Designing a minibinder against a halobacterial PIN domain protein

An arginine on one of the target's helices is the most distinctive residue of this site, offering both a positive charge and a long stem that nonpolar groups can lie against. The target is a PIN domain-containing protein from Halobacteria, possibly one domain of it, and the binder has 76 residues. All structures and outcomes here are predictions, and none rests on a binding measurement.

Target sequence: MVILDTQYLGALADQDEQARAKAGELRDSSAPLRVPTAVVWEAYTGVGNVASAEDADALRGLYERLVAARSPLDMTPEVARRAGELNGAHMRSDTRATLDGADSVVAAHGLLLNEAVLSNDSDFQDVDGLAVVTY

Starting binder: SNKYLSPEERYEDSVRLAKKAIKKASKDDSEEGKKAEKSLKKLLSDLKEAYENGDEQRIYDLDAQLFIDYFKDYLQ

The predicted pose of the binder on its target:
């Protein structure tokens, strides 16, 4: 099972060659994919921030299709507590990256489910106990 | 749009879009266009096979591939 991060979805929207190759690998292996609702929120924040209506519509269409067949991971109270504590700990740390945007919620899902996060965002690699898959 | 389209509704929309992309790719005389046309025809065939086999997850995966690989060049 693999949890998709916003960085990965954005790379797919930009037709990044390595992201597209990774998507092909996941299709070929029939790997189950999960999308946190926090990632949906962050992705659609990006849709709202696009100045061109035509470009916004294109991005919306792509994200809708990437998410359509995936079971969402909702931010339950348990996830929120774990994400908040994790975020606060990283904010205090001199050596670990801050977990900006949806990152602390995504990491909390991965820790609670014992499932890998797919992202090239190196900030996830600072999260103790989290499995991270890059592309 | 409504992300909870039934597998049949998703299949019908994907077939329509794949055919549109094939038509646009057939007008692109470059090597990239020729490769895209061949790959899109295979994707359409795979989509029909998935539908015939009742492989609902495969329908969604092929629909996503259509957009990942071909949206910007052939589906605007």
């Amino acid at each position: 099972m693999v949890i998709l991060d916003t960085q990965y979805l954005g790379a797919l929207a930009d037709q990044d060659e390595q992201a597209r190759a990774k998507a092909g690998e996941l299709r070929d292996s029939s790997a189950p994919l999960r999308v946190p609702t926090a990632v949906v929120w962050e992705a659609y924040t990006g849709v709202g921030n696009v100045a061109s209506a035509e470009d916004a519509d294109a991005l919306r269409g792509l994200y809708e299709r990437l998410v359509a067949a995936r079971s969402p991971l909702d931010m339950t109270p348990e996830v929120a507590r774990r994400a908040g504590e994790l975020n606060g700990a990283h904010m205090r740390s001199d050596t670990r990256a801050t977990l900006d945007g949806a990152d602390s919620v995504v990491a909390a899902h991965g820790l609670l489910l014992n499932e890998a996060v797919l992202s090239n965002d190196s900030d996830f690699q600072d999260v103790d106990g989290l499995a991270v898959v890059t592309y | 749009s409504n992300k909870y389209l039934s597998p049949e509704e998703r299949y019908e929309d994907s077939v329509r879009l794949a055919k549109k992309a094939i038509k646009k790719a057939s007008k692109d005389d470059s090597e990239e266009g020729k490769k895209a046309e061949k790959s899109l025809k295979k994707l359409l065939s795979d989509l029909k096979e998935a539908y015939e086999n009742g492989d609902e997850q495969r329908i969604y995966d092929l629909d996503a591939q259509l957009f990942i690989d071909y949206f910007k060049d052939y589906l605007q």

That arginine is target Arg65, which forms salt bridges with binder Asp13 and Asp63 in the starting model. The binder's third helix supplies most of the contacts, with help from its first. Each trial mutates the working design, meaning the best binder so far, and is compared with it.

Trial 1. Lys72His, in the third helix, leaves the ranking about the same. Lysine hydrogen-bonds to the backbone of target Ala13 and rests against Gln15, whereas histidine both touches and hydrogen-bonds to Gln15. Binder Phe71 also loses contact with target Ala58. One polar contact seems to substitute for another, and Lys72 stays.

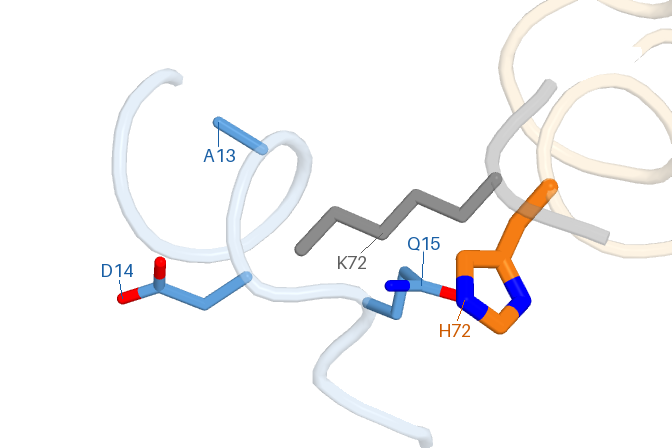
Lys72His beside target Ala13, Asp14 and Gln15, with the old side chain gray, the new one orange and target residues blue. Dashes in these pictures mark polar contacts in a single prediction; the text goes by what most predictions agree on, which may be fewer bonds.

Trial 2. Ile68Val with Asp69Lys is a predicted loss. Ile68 lies against target Leu12, Arg20 and Leu66, and Asp69 forms a salt bridge with Arg20. The variant cannot be placed reliably on the target. A smaller nonpolar group or a positive charge facing arginine could each be responsible.

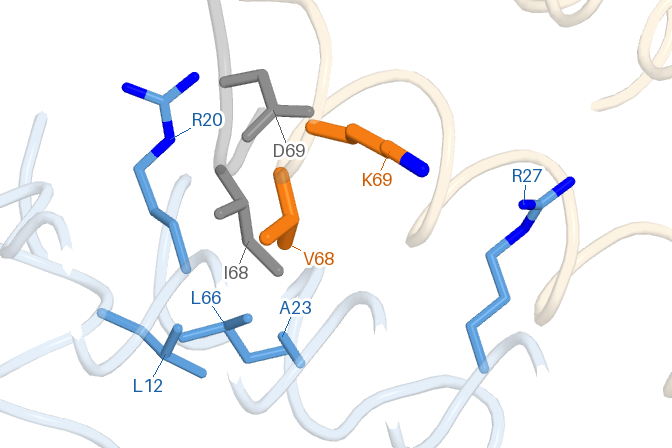
Ile68Val and Asp69Lys near target Leu12, Arg20, Arg27 and Leu66.

Trial 3. Lys3Ile with Arg10Lys ranks lower. Lys3, in the N-terminal loop, only grazes target Ala68. Arg10, in the first helix, pairs with target Glu64 but also lies against the like-charged Arg65. The variant's position is uncertain, so contacts cannot show which mutation is at fault.

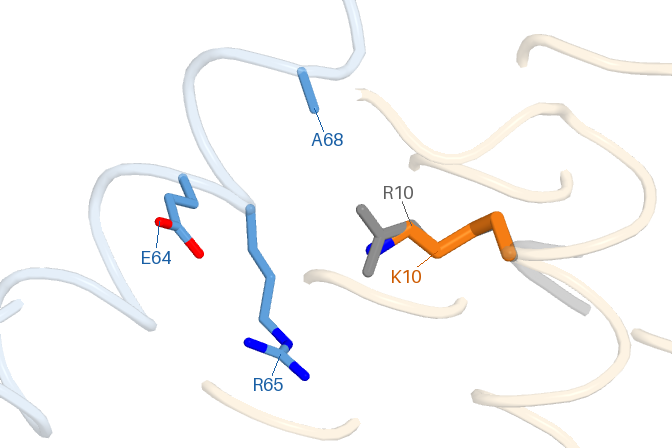
Arg10Lys near target Glu64, Arg65 and Ala68.

Trial 4. Arg10Phe is predicted to improve binding. Phenylalanine gives up the salt bridge to target Glu64 but still lies against Arg65, now without a competing positive charge. Relief of that repulsion probably outweighs the lost ion pair. Phe10 joins the working design.

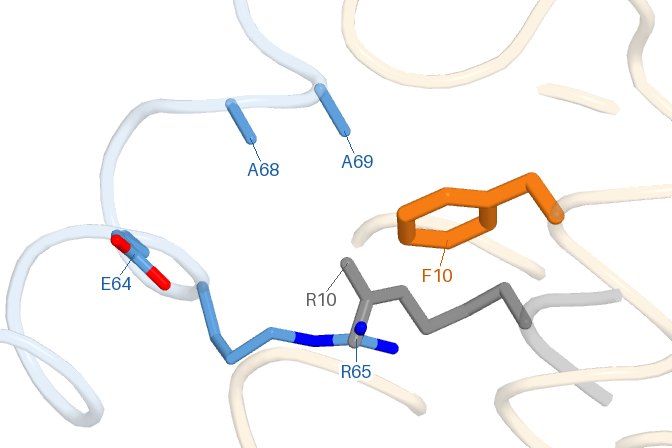
Arg10Phe among target Glu64, Arg65, Ala68 and Ala69.

Trial 5. Glu8Lys with Phe10Arg is computed to be unfavorable. Neither residue at position 8 holds a lasting target contact. Arg10 recovers both its salt bridge to target Glu64 and its closeness to Arg65. This agrees with trial 4, though Lys8 may contribute.

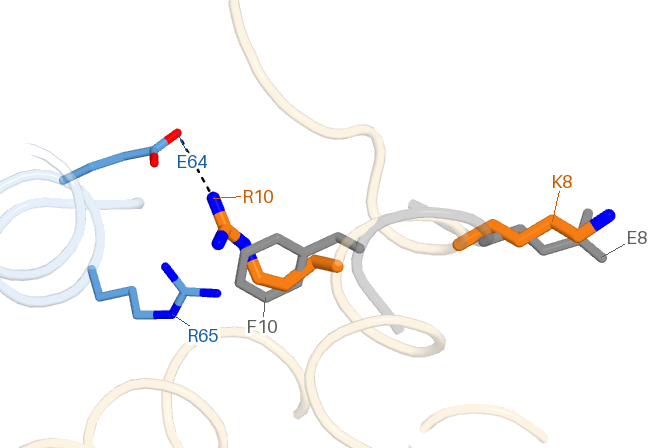
Phe10Arg and Glu8Lys with target Glu64 and Arg65, the old binder laid onto the new pose.

Trial 6. Gln65Arg is a large predicted loss. Binder Gln65, in the third helix, lies along target Arg27 and hydrogen-bonds to it. With arginine there, no dependable arrangement emerges. Repulsion between the two arginines is plausible, as is crowding by the longer side chain.

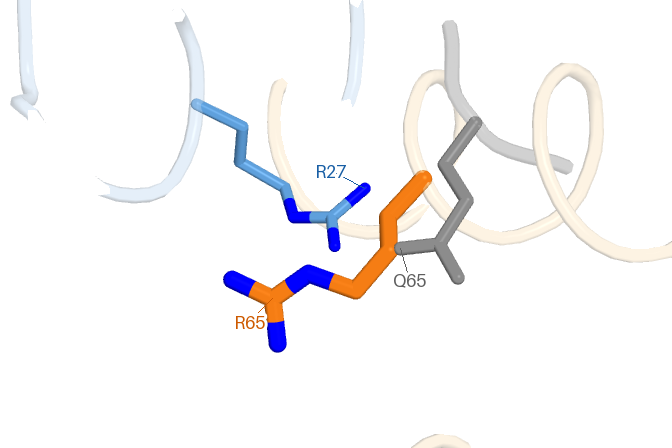
Gln65Arg next to target Arg27.

Trial 7. Asp69Trp is expected to hurt. It replaces the acidic partner of target Arg20 with a bulky neutral ring, and the binder's placement becomes uncertain. This suggests that the position is better served by a small acid.

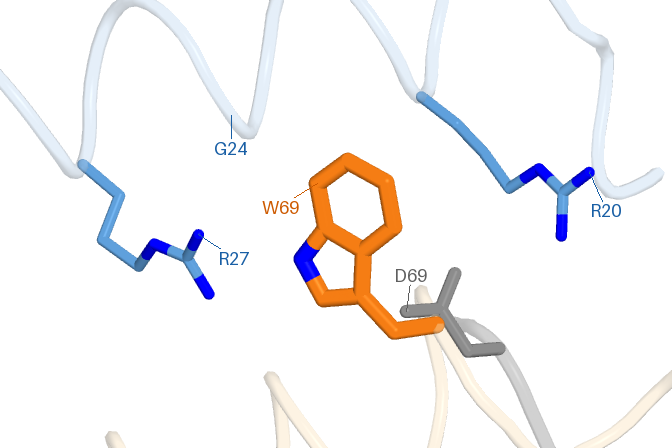
Asp69Trp near target Arg20, Gly24 and Arg27.

Trial 8. Gln65Trp with Ile68Tyr ranks far lower. Glutamine's hydrogen bond to target Arg27 and isoleucine's fit against Leu12 and Leu66 give way to a complex too uncertain to interpret. The rings may be too large here, but their effects cannot be separated.

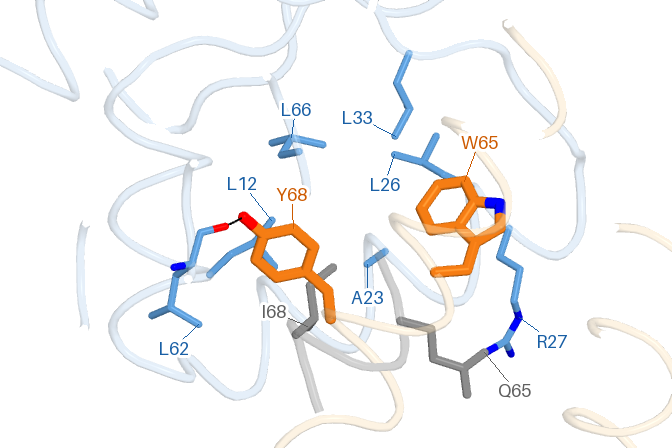
Ile68Tyr and Gln65Trp near target Leu12, Ala23, Arg27 and Leu66.

Trial 9. Ile68Thr is predicted to impair binding. Threonine is branched like isoleucine, but shorter and polar, and the variant has no reliable pose. This single mutation suggests that target Leu12 and Leu66 need a nonpolar partner long enough to reach them.

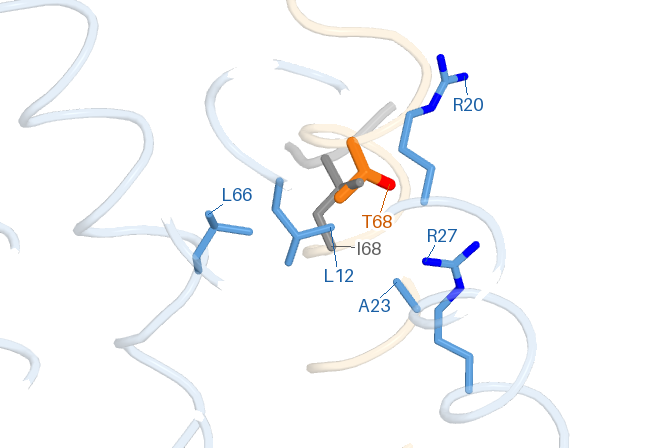
Ile68Thr near target Leu12, Arg20, Ala23 and Leu66.

Trial 10. Tyr4His with Ile68Arg ranks lower. Tyr4, in the N-terminal loop, has no persistent target contact, while Ile68 sits against target Leu12 and Leu66. Placement is again uncertain. A charge on that nonpolar patch is the likelier cause, though the histidine cannot be excluded.

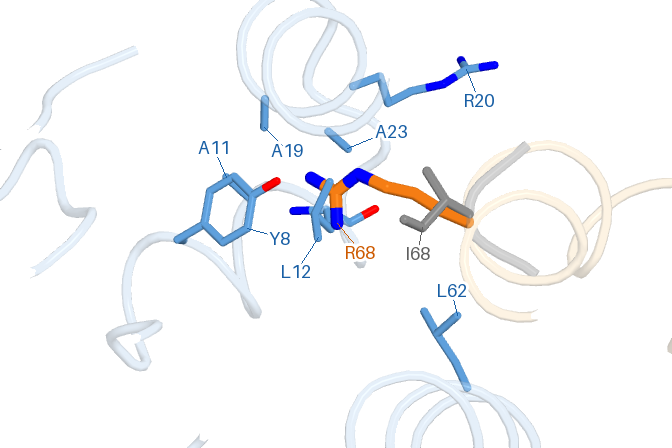
Ile68Arg near target Leu12, Arg20 and Leu62, the variant laid onto the earlier design's pose.

Trial 11. Tyr4Phe with Phe71Tyr makes little predicted difference. Phe4 brushes target Glu64, where tyrosine had no regular contact. In the third helix, Tyr71 only skims target Ala58, which phenylalanine rested against. Both changes appear peripheral, and neither is kept.

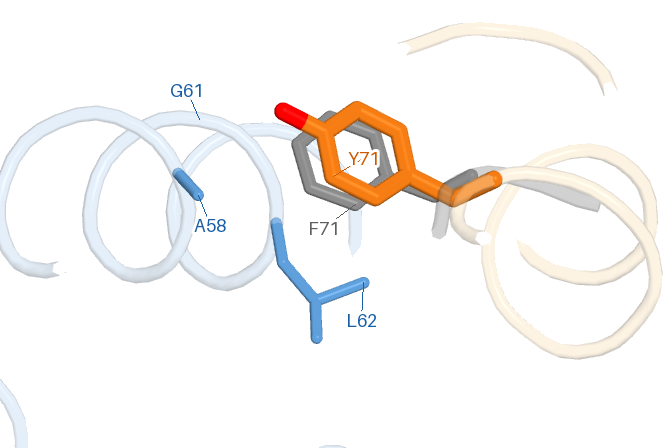
Phe71Tyr beside target Ala58, Gly61 and Leu62.

Trial 12. Ser14Thr is computed to be about neutral. Both residues make only glancing contact with target Arg65 from the first helix, so the added methyl group seems to find little to do. Ser14 remains.

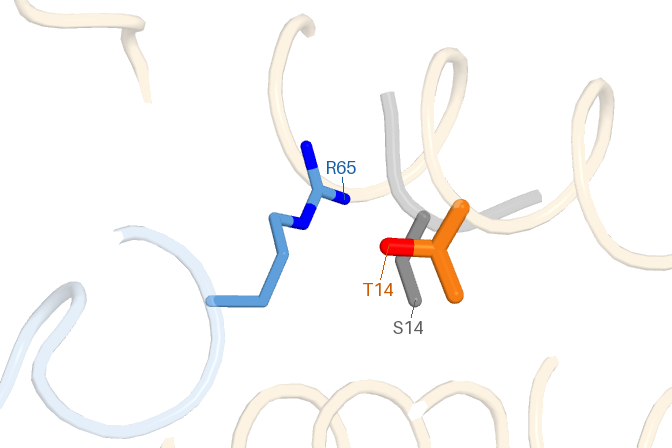
Ser14Thr beside target Arg65.

Trial 13. Tyr60Phe with Gln76Leu ranks about level. Either ring at position 60, in the third helix, lies against target Ala69, suggesting that the hydroxyl is dispensable. The C-terminal leucine reaches target Ala58, which glutamine did not hold, without evident benefit. Neither mutation is carried forward.

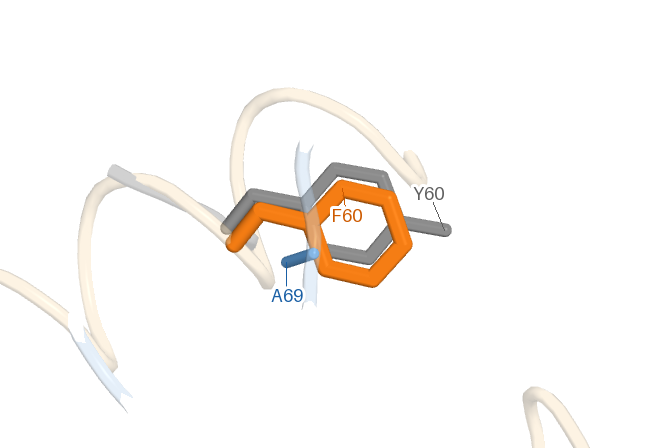
Tyr60Phe against target Ala69.

Trial 14. Gln76Asn leaves the prediction essentially unchanged. Neither amide keeps a contact with the target, so shortening this terminal side chain presumably matters little. Gln76 stays.

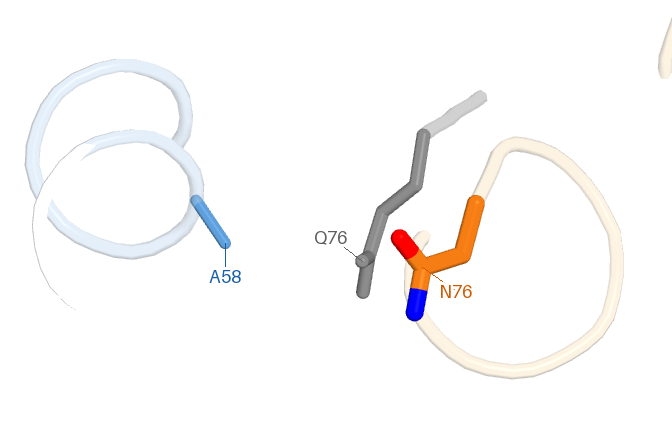
Gln76Asn with target Ala58.

Trial 15. Leu5Met with Phe67Met is a predicted gain. Met5, in the N-terminal loop, lightly touches target Arg65, where leucine had no lasting contact. Met67, in the third helix, lies against target Leu62 and Arg65 just as phenylalanine did. A flexible chain may fit more comfortably, but the contacts do not explain the gain or assign it to either mutation. Both enter the working design.

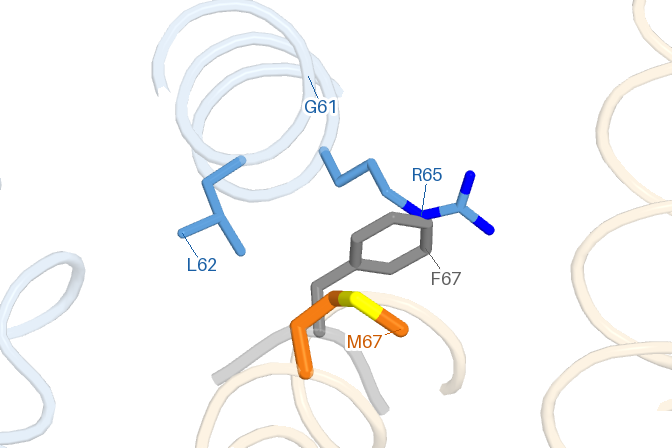
Phe67Met beside target Gly61, Leu62 and Arg65.

Trial 16. Met67Asp ranks far lower. Aspartate forms a salt bridge with target Arg65 but gives up the contact with Leu62, and the binder shifts. Binder Asn2 now meets target Ser71 and Pro72, and Tyr4 hydrogen-bonds to the backbone of Val35. However, binder Asp61, Gln65 and Ile68 lose contacts with target Arg70, Arg27 and Leu12, respectively. Nonpolar packing at position 67 apparently holds the helix in place in a way an ion pair cannot.

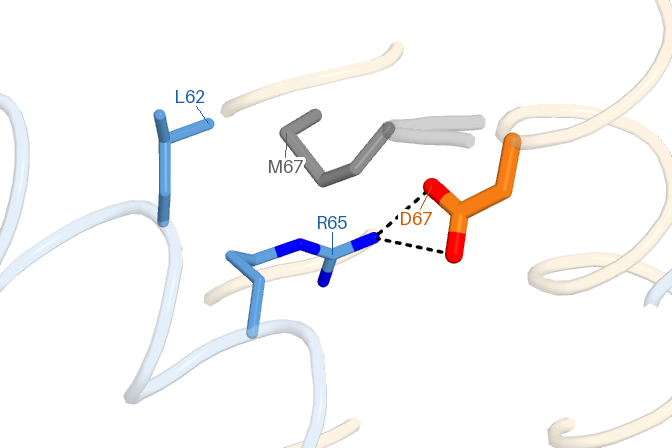
Met67Asp beside target Leu62 and Arg65.

Trial 17. Ser1Phe with Gln57Asn is a large predicted gain. Ser1 has no stable contact, whereas Phe1 settles among target Val35, Val40, Val67, Arg70 and Pro72. Asn57, in the third helix, keeps glutamine's hydrogen bond to the backbone of target Ala69 and also rests against that residue. Binder Lys3 now lies against target Ala68 and hydrogen-bonds to its backbone, while Phe71 leaves target Leu62. Covering a largely nonpolar patch with the ring is the likeliest explanation, although neither mutation is tested alone. Both are kept.

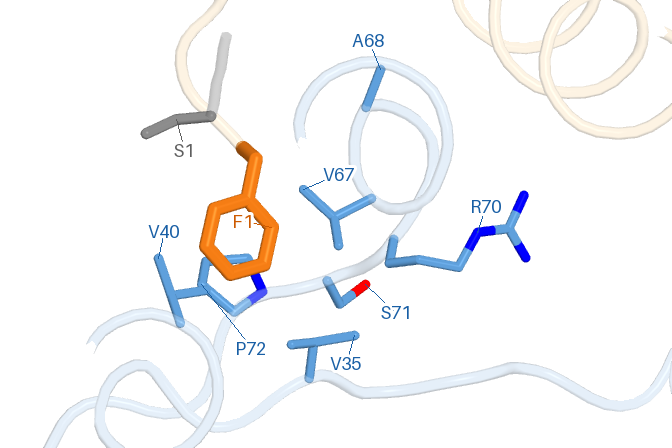
Ser1Phe among target Val35, Val40, Val67, Arg70 and Pro72.

The best design overall comes from trial 17 and carries Ser1Phe, Leu5Met, Arg10Phe, Gln57Asn and Phe67Met. It ranks far higher than the starting binder, and its interface is predicted with confidence.

Final binder: FNKYMSPEEFYEDSVRLAKKAIKKASKDDSEEGKKAEKSLKKLLSDLKEAYENGDENRIYDLDAQLMIDYFKDYLQ

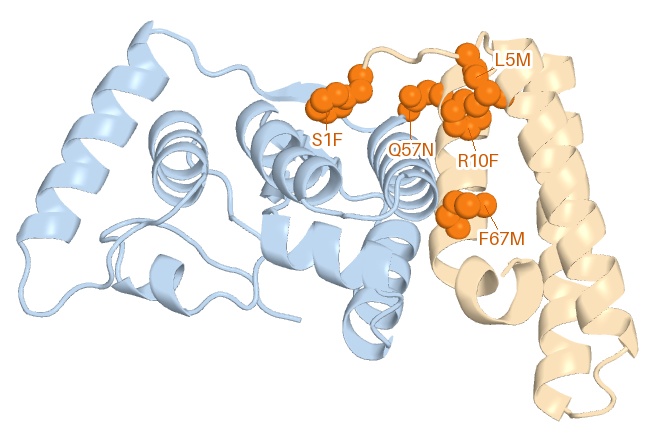
The final complex, with the target pale blue, the binder pale orange and side chains that differ from the start as orange spheres.

The predictions favor nonpolar anchors on this target: isoleucine at binder position 68 against target Leu12, Ala23 and Leu66, methionine at 67 against Leu62 and Arg65, and probably an aromatic ring at 1 among Val35, Val40, Val67 and Pro72. Binder Phe10 and Tyr60 cover target Ala68 and Ala69 in the final model, while Lys3 and Asn57 hydrogen-bond to the backbone there.

Around these anchors, the favored design meets the target's arginines with acids. Binder Asp13 and Asp63 pair with target Arg65, Asp61 with Arg70, Asp69 now with Arg27, and Asp73 with Arg20, though only Asp69 is probed by mutation. Glutamine is the preferred residue among those tried at binder position 65, beside target Arg27.

The predictions argue against positive charge at binder positions 10 and 65, a bulky ring at 69, a short polar residue at 68, and an acid at 67, even one that forms a salt bridge. Conservative changes at 14, 60, 71, 72 and 76 are expected to do little.